# Tuning a nanobody against a GntR-type protein

The target is an HTH gntR-type domain-containing protein from Streptomycetaceae.

Target sequence: MPWSPTLTFMELDRTRPLWRQIAAEIIRRIKDGTYPPGSRVPSTLEIAHEFGVVNATAAKAMRHVREQGWTRGEVGLGTFVADPLPPSPAPPKPSA

Starting nanobody, numbered sequentially along the chain: QVQLQESGGGLVQAGGSLRLSCAASGGVSSIDEMAWFRQAPGKAREFAAGILISTGRTDYEDSVKGRFTISRDNAKNTMYLQMNSLKPEDTAVYYCAANLKGSVYSDDSEDDYDYWGKGTQVTVSS

Modelled complex:
Amino acid sequence: MPWSPTLTFMELDRTRPLWRQIAAEIIRRIKDGTYPPGSRVPSTLEIAHEFGVVNATAAKAMRHVREQGWTRGEVGLGTFVADPLPPSPAPPKPSA
Amino acid sequence: QVQLQESGGGLVQAGGSLRLSCAASGGVSSIDEMAWFRQAPGKAREFAAGILISTGRTDYEDSVKGRFTISRDNAKNTMYLQMNSLKPEDTAVYYCAANLKGSVYSDDSEDDYDYWGKGTQVTVSS
Repeated sequence: MPWSPTLTFMELDRTRPLWRQIAAEIIRRIKDGTYPPGSRVPSTLEIAHEFGVVNATAAKAMRHVREQGWTRGEVGLGTFVADPLPPSPAPPKPSA
Repeated sequence: QVQLQESGGGLVQAGGSLRLSCAASGGVSSIDEMAWFRQAPGKAREFAAGILISTGRTDYEDSVKGRFTISRDNAKNTMYLQMNSLKPEDTAVYYCAANLKGSVYSDDSEDDYDYWGKGTQVTVSS
């Protein structure tokens, strides 16, 4: 990939919630092995920079991915792909 | 060190409009993004709108999208929040926040921002 200003080919649909699209892309990368089980996923800052979004949007996406069981946090070490992967998507969480 | 000062809050009738301002001073060249958060009485502080300084891209919380518009005047280092069609549910203290380039944040804390203003009260009466 060139080190030019465009680092990702994914274009977000700005008429839909951005955090949901980012979360879906992270989950897709986990499912297709781009992020193998037990491996480190990019930080919220790295995700925000990759997708061109503010920190709050990236953090919400990362939280959703973790709440769905695809990742786990390790204090001081970062966020890692769950091992083993969940067998199916968790039911939608109740509104808080 | 960055300092943020909000202004423009006040009392407004439902359906009305307000414009909030957030003036940044100090090390403003280090700011990577600015955001508005709000905290209603007895509620957690929540993200409302944000803007990336380098690209001008904006993000909105779903409940304000289409009613609120964030913008920035780069020459004055001032961010604005135009709030239209205000509802009593918008009653809150509104905070300006900023993140610096290269800062490291918690992976799932939406309000992990480097600098915060003191807040400005917005009250929307029925």

Every structure and outcome here comes from computational prediction, and none has been measured in an assay.

## Variant 1: D32Y + R57S

Together, D32Y + R57S are predicted to be very harmful. In the starting nanobody, Asp32 of CDR1 grazes the target's His49, while Arg57 of CDR2 sits near the target's similarly charged Arg14. Removing that repulsion looks attractive, yet the variant has no reliable pose, and neither substitution can be blamed individually.

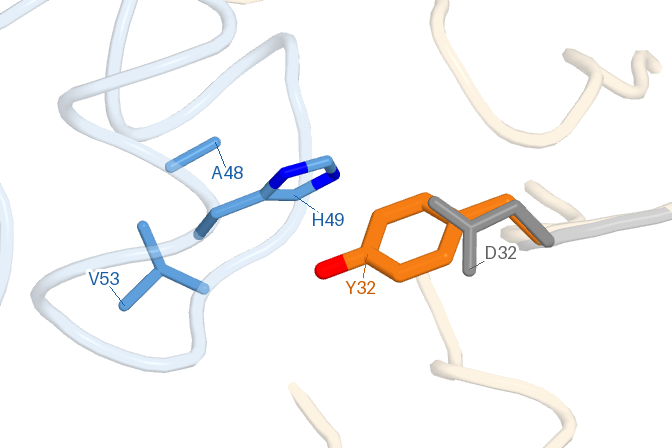
D32Y laid onto the earlier pose, with the old side chain gray, the new one orange, and target residues Ala48, His49 and Val53 blue. Dashes in these pictures mark polar contacts in a single prediction; the text counts only contacts that most of the models share.

## Variant 2: Y113K

With Y113K, the modelled interaction gets much weaker. Tyr113 in the binder's CDR3 rests against the target's Asn55 and hydrogen-bonds to the backbone of Ala56. A flexible, charged lysine is probably a poor replacement for the flat ring and its hydroxyl, and the complex is no longer predicted with confidence.

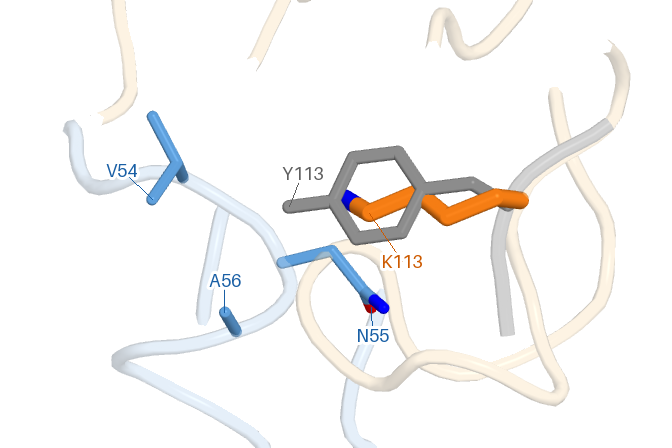
Y113K superimposed on the earlier pose, beside target residues Val54, Asn55 and Ala56.

## Variant 3: Y113D

Y113D is far inferior to the starting design by the score. Aspartate is short and has no ring to lay against the target's Asn55, and no dependable pose emerges. Since both charges fare badly here, losing tyrosine's shape and hydrogen bond is the likelier explanation.

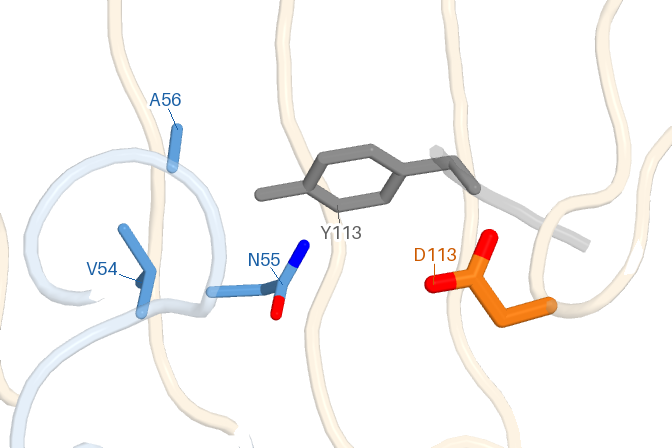
Y113D placed on the earlier pose, near target residues Val54, Asn55 and Ala56.

## Variant 4: Y105R + S106R

The Y105R + S106R variant is expected to be a much weaker binder. In CDR3, Tyr105 only brushes the target's Leu45, and Ser106 has no consistent partner, so lost contacts hardly explain why the pose becomes uncertain. Adjacent arginines might disturb this acidic loop's conformation.

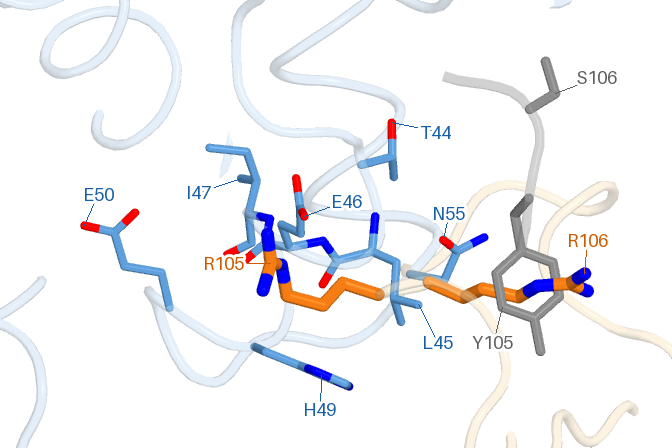
Y105R + S106R overlaid on the earlier pose, with target residues including Thr44, Leu45, Glu46 and His49.

## Variant 5: D32N + Y113S

D32N + Y113S sharply weakens the modelled interaction. Asparagine neutralizes the binder's Asp32 near the target's His49, while serine removes the ring that lies against the target's Asn55. No trustworthy pose remains. The earlier results make losing Tyr113 the main suspect, though this pair does not isolate it.

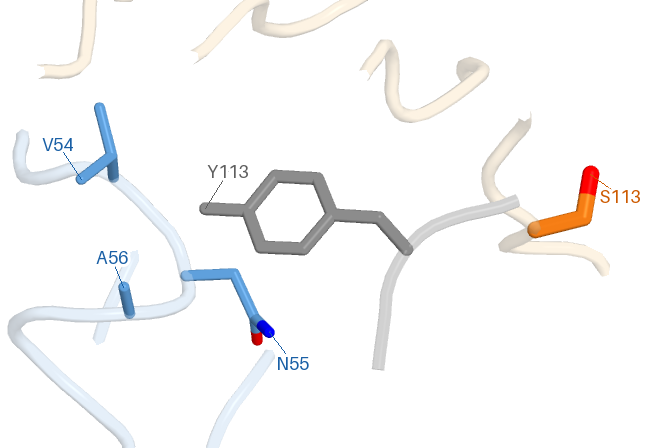
Y113S laid onto the earlier pose, alongside target residues Val54, Asn55 and Ala56.

## Variant 6: E33D

E33D is predicted to be helpful and is carried forward into the incumbent, the best design so far. Glu33 in CDR1 contacts the target's Val54 and Asn55 and hydrogen-bonds to the Asn55 backbone. In this model, Asp33 keeps only the Val54 contact. The same charge on a shorter side chain may fit more comfortably, but the contacts alone do not explain the gain.

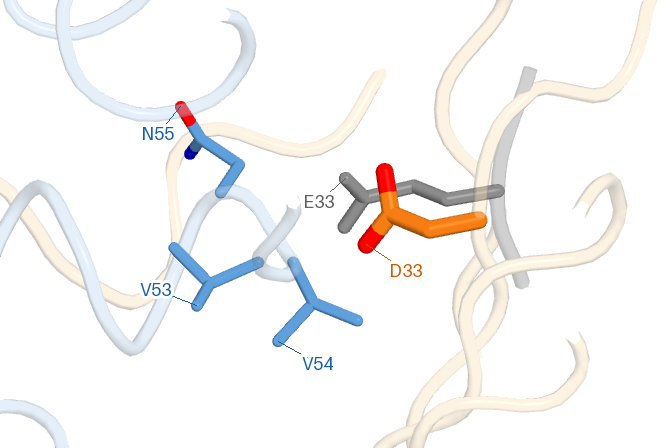
E33D beside target residues Val53, Val54 and Asn55.

## Variant 7: L52F

Adding L52F to the incumbent is predicted to do considerable harm. The binder's Leu52, in CDR2, nestles against the target's Gly52. Because glycine has no side chain, this is a close approach to the backbone, which may leave little room for a rigid ring. The variant cannot be placed confidently.

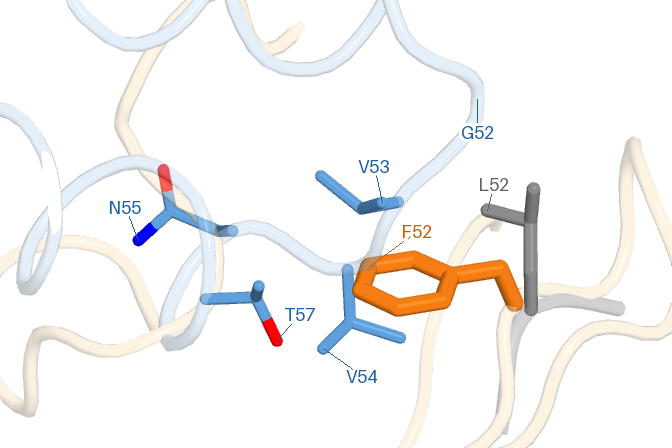
L52F on the earlier pose, with target residues including Gly52, Val53 and Val54.

## Variant 8: I51F + D59T

By the score, I51F + D59T is far inferior to the incumbent. In CDR2, Ile51 lightly touches the target's Val54, while Asp59 contacts the target's Leu18 and hydrogen-bonds to Thr57. Added bulk or the missing carboxylate could be responsible, but the variant gives no reliable pose to inspect.

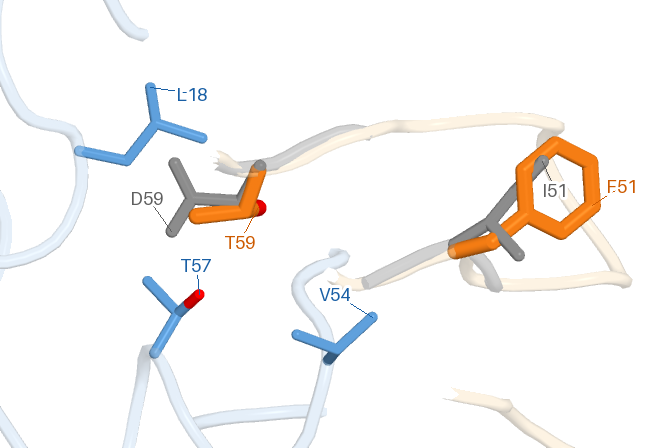
I51F + D59T superimposed on the earlier pose, near target residues Leu18, Val54 and Thr57.

## Variant 9: D108W

The modelled interaction gets far weaker with D108W. Asp108 in CDR3 lies against the target's Met62 and Arg63 and forms a salt bridge with Arg66. Tryptophan offers this basic helix bulk without a complementary charge, which plausibly explains why no convincing complex is predicted.

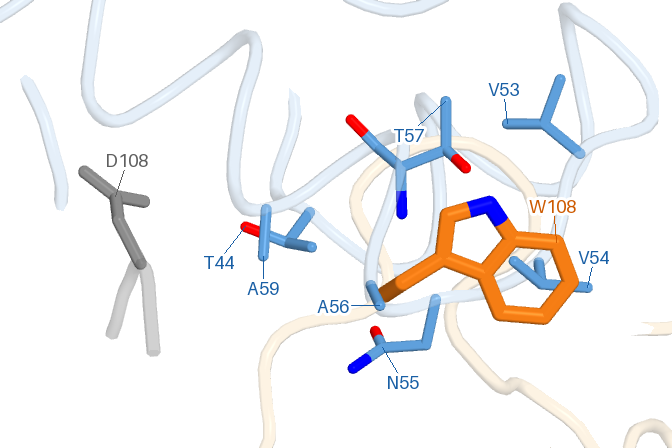
D108W laid onto the earlier pose, with target residues including Thr44, Ala56 and Ala59.

## Variant 10: D32W

D32W is expected to give a stronger binder, and it joins E33D in the incumbent. Where Asp32 only skims the target's His49, Trp32 packs against Ala48 and His49 and hydrogen-bonds to the Val53 backbone. An indole seems well suited here, combining a broad surface with a hydrogen-bond donor.

Elsewhere, the binder's Arg57 gains contact with the target's Val53, and its Asn99 gains packing and a hydrogen bond with the target's Asn55. In exchange, the binder loses the hydrogen bond from Lys65 to the target's Arg14 backbone and Tyr105's contact with Asn55.

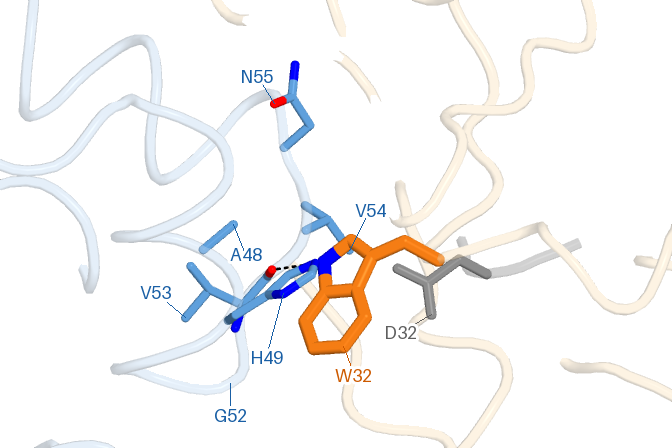
D32W among target residues including Ala48, His49 and Val53.

## Variant 11: V28T

V28T is predicted to be harmless but brings no clear benefit, so the incumbent stands. Neither valine nor the similarly shaped, more polar threonine makes a lasting target contact from this CDR1 position.

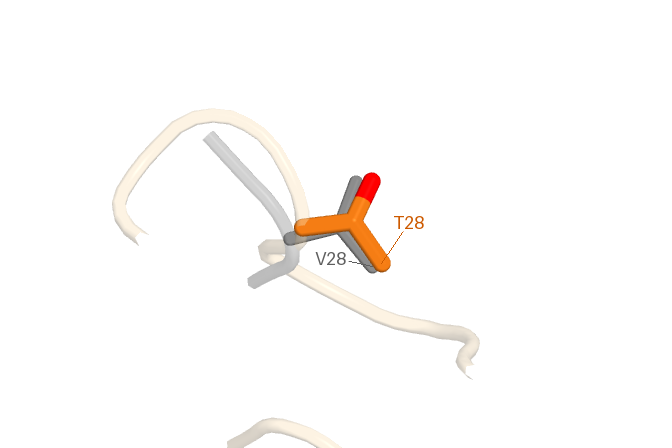
V28T, with no target residue close enough to be drawn.

## Variant 12: L100G

L100G leaves the modelled interaction about as strong as before and is not kept. Leu100 in CDR3 only grazes the target's Leu45, and glycine lightly touches Leu45 and Asn55. The binder's Tyr105 picks up the target's Gly76, while its Arg57 and Asn99 let go of the target's Val53 and Asn55, respectively. The leucine side chain appears dispensable.

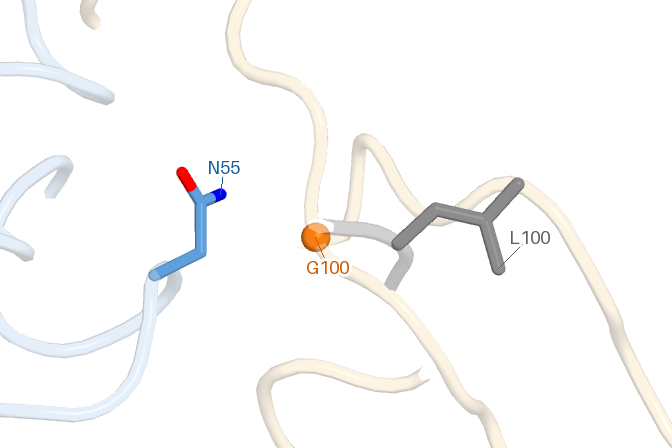
L100G near the target's Asn55, with the old binder laid onto the new pose.

## Variant 13: D59Y

D59Y is predicted to be strongly harmful. The binder trades Asp59's hydrogen bond to the target's Thr57 for tyrosine packing against Leu18, Val53 and Val54, plus a bond to the Gly52 backbone. Meanwhile, the binder's Arg57 loses its hydrogen bonds to the target's Phe51 and Gly52 backbones and its contact with Val53. The ring may be displacing interactions worth more than those it adds.

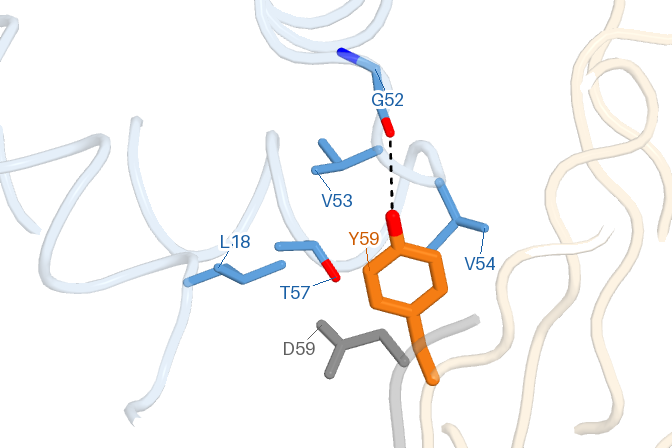
D59Y with target residues Leu18, Gly52, Val53, Val54 and Thr57.

## Variant 14: D33N + Y113A

A much weaker binder is expected from D33N + Y113A. In the incumbent, Asp33 touches the target's Val54 and now hydrogen-bonds to the Asn55 backbone, while the binder's Tyr113 covers Asn55 and Ala56. Removing both charge and ring leaves the pose unresolved. Losing tyrosine could be enough, so the effect of D33N alone is unknown.

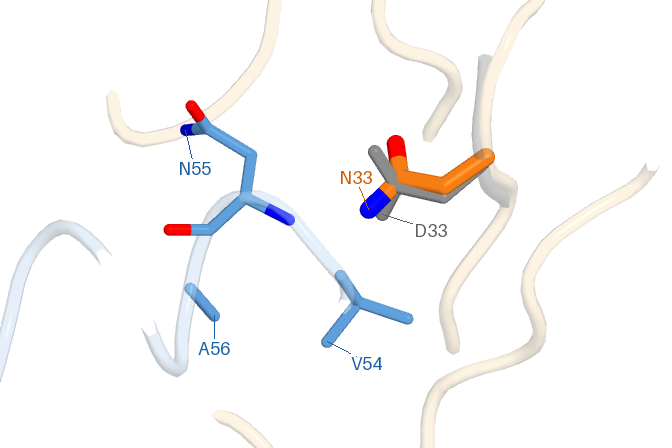
D33N overlaid on the earlier pose, beside target residues Val54, Asn55 and Ala56.

## Variant 15: N99A

N99A is inferior to the incumbent by the score. Alanine at this CDR3 position still touches the target's Asn55 but loses the hydrogen bond. Packing also disappears between the binder's Trp32 and the target's Ala48, and between its Asp108 and the target's Met62 and Arg63. Since L100G sheds the same bond without a clear penalty, these wider losses may matter more.

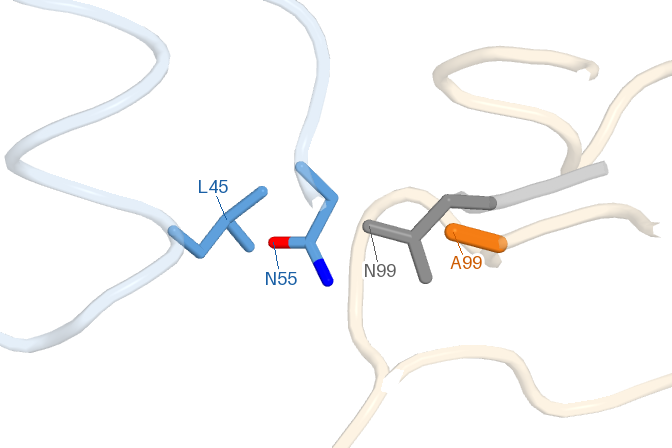
N99A next to target residues Leu45 and Asn55.

## Variant 16: Y113T

With Y113T, the modelled interaction weakens greatly. Threonine makes no persistent contact, giving up tyrosine's hold on the target's Asn55 and Ala56. The binder's Arg57, Asn99 and Asp108 also lose interactions with the target's Val53, Asn55 and Arg63, respectively. A new salt bridge from the binder's Glu61 to the target's Lys60, and packing of Arg57 against the target's Arg14, apparently cannot compensate.

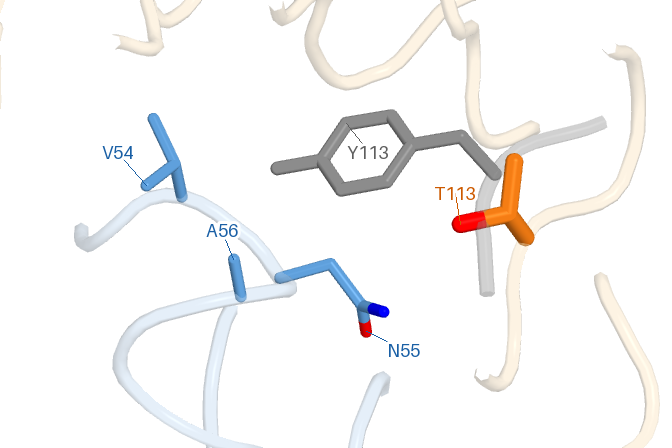
Y113T alongside target residues Val54, Asn55 and Ala56.

## Variant 17: W32L

W32L is predicted to be roughly neutral, so tryptophan stays. Leucine merely brushes the target's Leu45, giving up the packing against Ala48 and His49 and the bond to Val53. The binder's Asn99 loses its hydrogen bond too, while its Glu61 gains a salt bridge to the target's Lys60. That bridge may compensate, or part of tryptophan's advantage may lie simply in replacing aspartate with something hydrophobic.

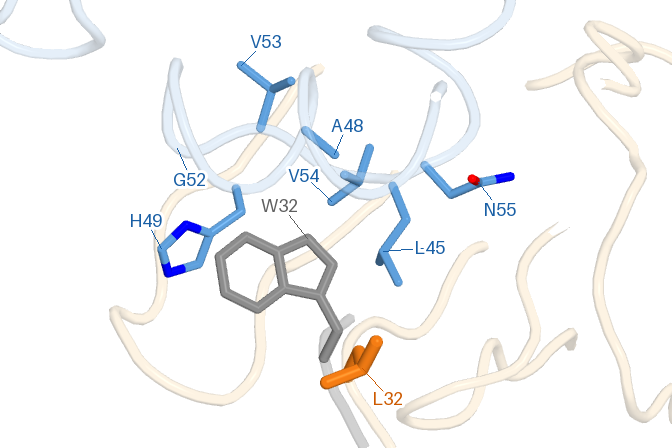
W32L with target residues including Leu45, Ala48, His49 and Val53.

## Variant 18: K101I + D108Y

K101I + D108Y is expected to bind far more weakly than the incumbent. In CDR3, Lys101 makes only glancing contact with the target's Leu45 and His49, whereas Asp108 supplies the salt bridge to the target's Arg66. The variant has no credible pose. Losing that bridge would fit the D108W result, although K101I may contribute.

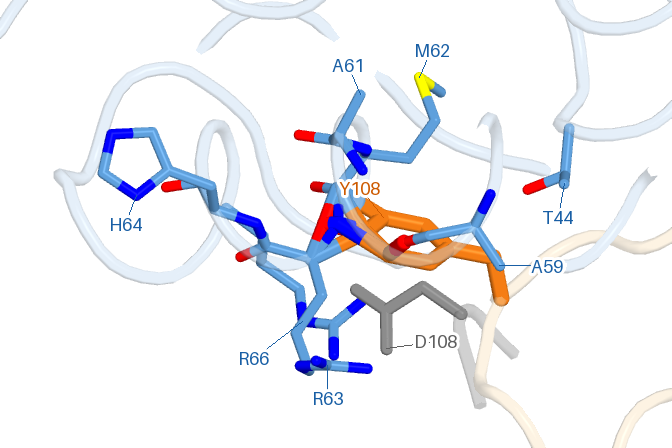
D108Y with target residues including Met62, Arg63 and Arg66.

## Variant 19: G102D + Y105S

G102D + Y105S is superior by the score, and both CDR3 substitutions are kept. Asp102 just skims the target's Leu45, as glycine does, while Ser105 gives up tyrosine's packing against the target's Ser43. These contacts do not account for the improvement, and neither substitution can take the credit alone.

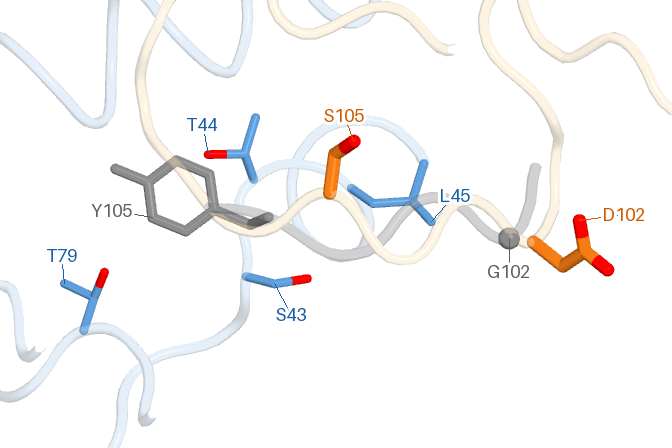
G102D + Y105S near target residues Ser43, Thr44, Leu45 and Thr79.

## The resulting nanobody

The best design overall carries D32W + E33D + G102D + Y105S. It is expected to be a much stronger binder than the starting nanobody, and its interface is predicted with confidence.

Final sequence: QVQLQESGGGLVQAGGSLRLSCAASGGVSSIWDMAWFRQAPGKAREFAAGILISTGRTDYEDSVKGRFTISRDNAKNTMYLQMNSLKPEDTAVYYCAANLKDSVSSDDSEDDYDYWGKGTQVTVSS

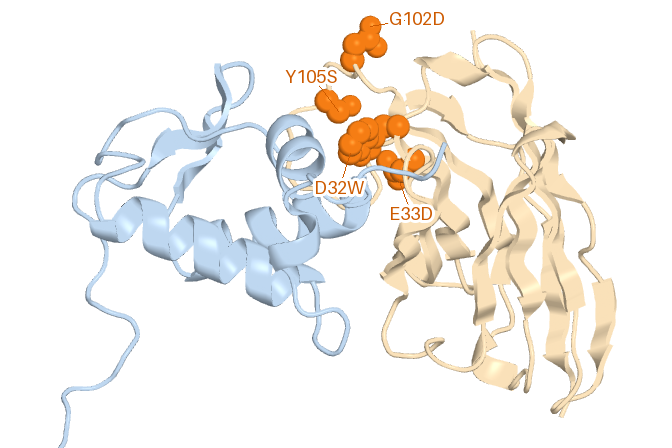
The whole final complex, with the target pale blue, the binder pale orange, and side chains that differ from the start as orange spheres.

## What this target wants from a binder

The predictions favor a binder that grips the target from Gly52 to Thr57, largely through close packing and hydrogen bonds to its backbone. The clearest preference is for tyrosine at binder position 113, against the target's Asn55 and Ala56, since every variant replacing it fares far worse. Along the same stretch, the binder does better with aspartate than glutamate at 33, leucine than phenylalanine at 52, aspartate than tyrosine at 59, and asparagine than alanine at 99.

On the flanking helices, the models favor the binder's acidic Asp108 opposite the target's Arg63 and Arg66, and a hydrophobic residue at binder position 32, where tryptophan and leucine perform similarly. Binder positions 28 and 100 tolerate the substitutions tried, while Asp102 and Ser105 are supported only as a pair.

The predictions argue against aromatic bulk at binder positions 52, 59 and 108, small or charged replacements for Tyr113, and paired arginines at 105 and 106. They also suggest weighing any new contact against what neighboring residues lose to make room for it.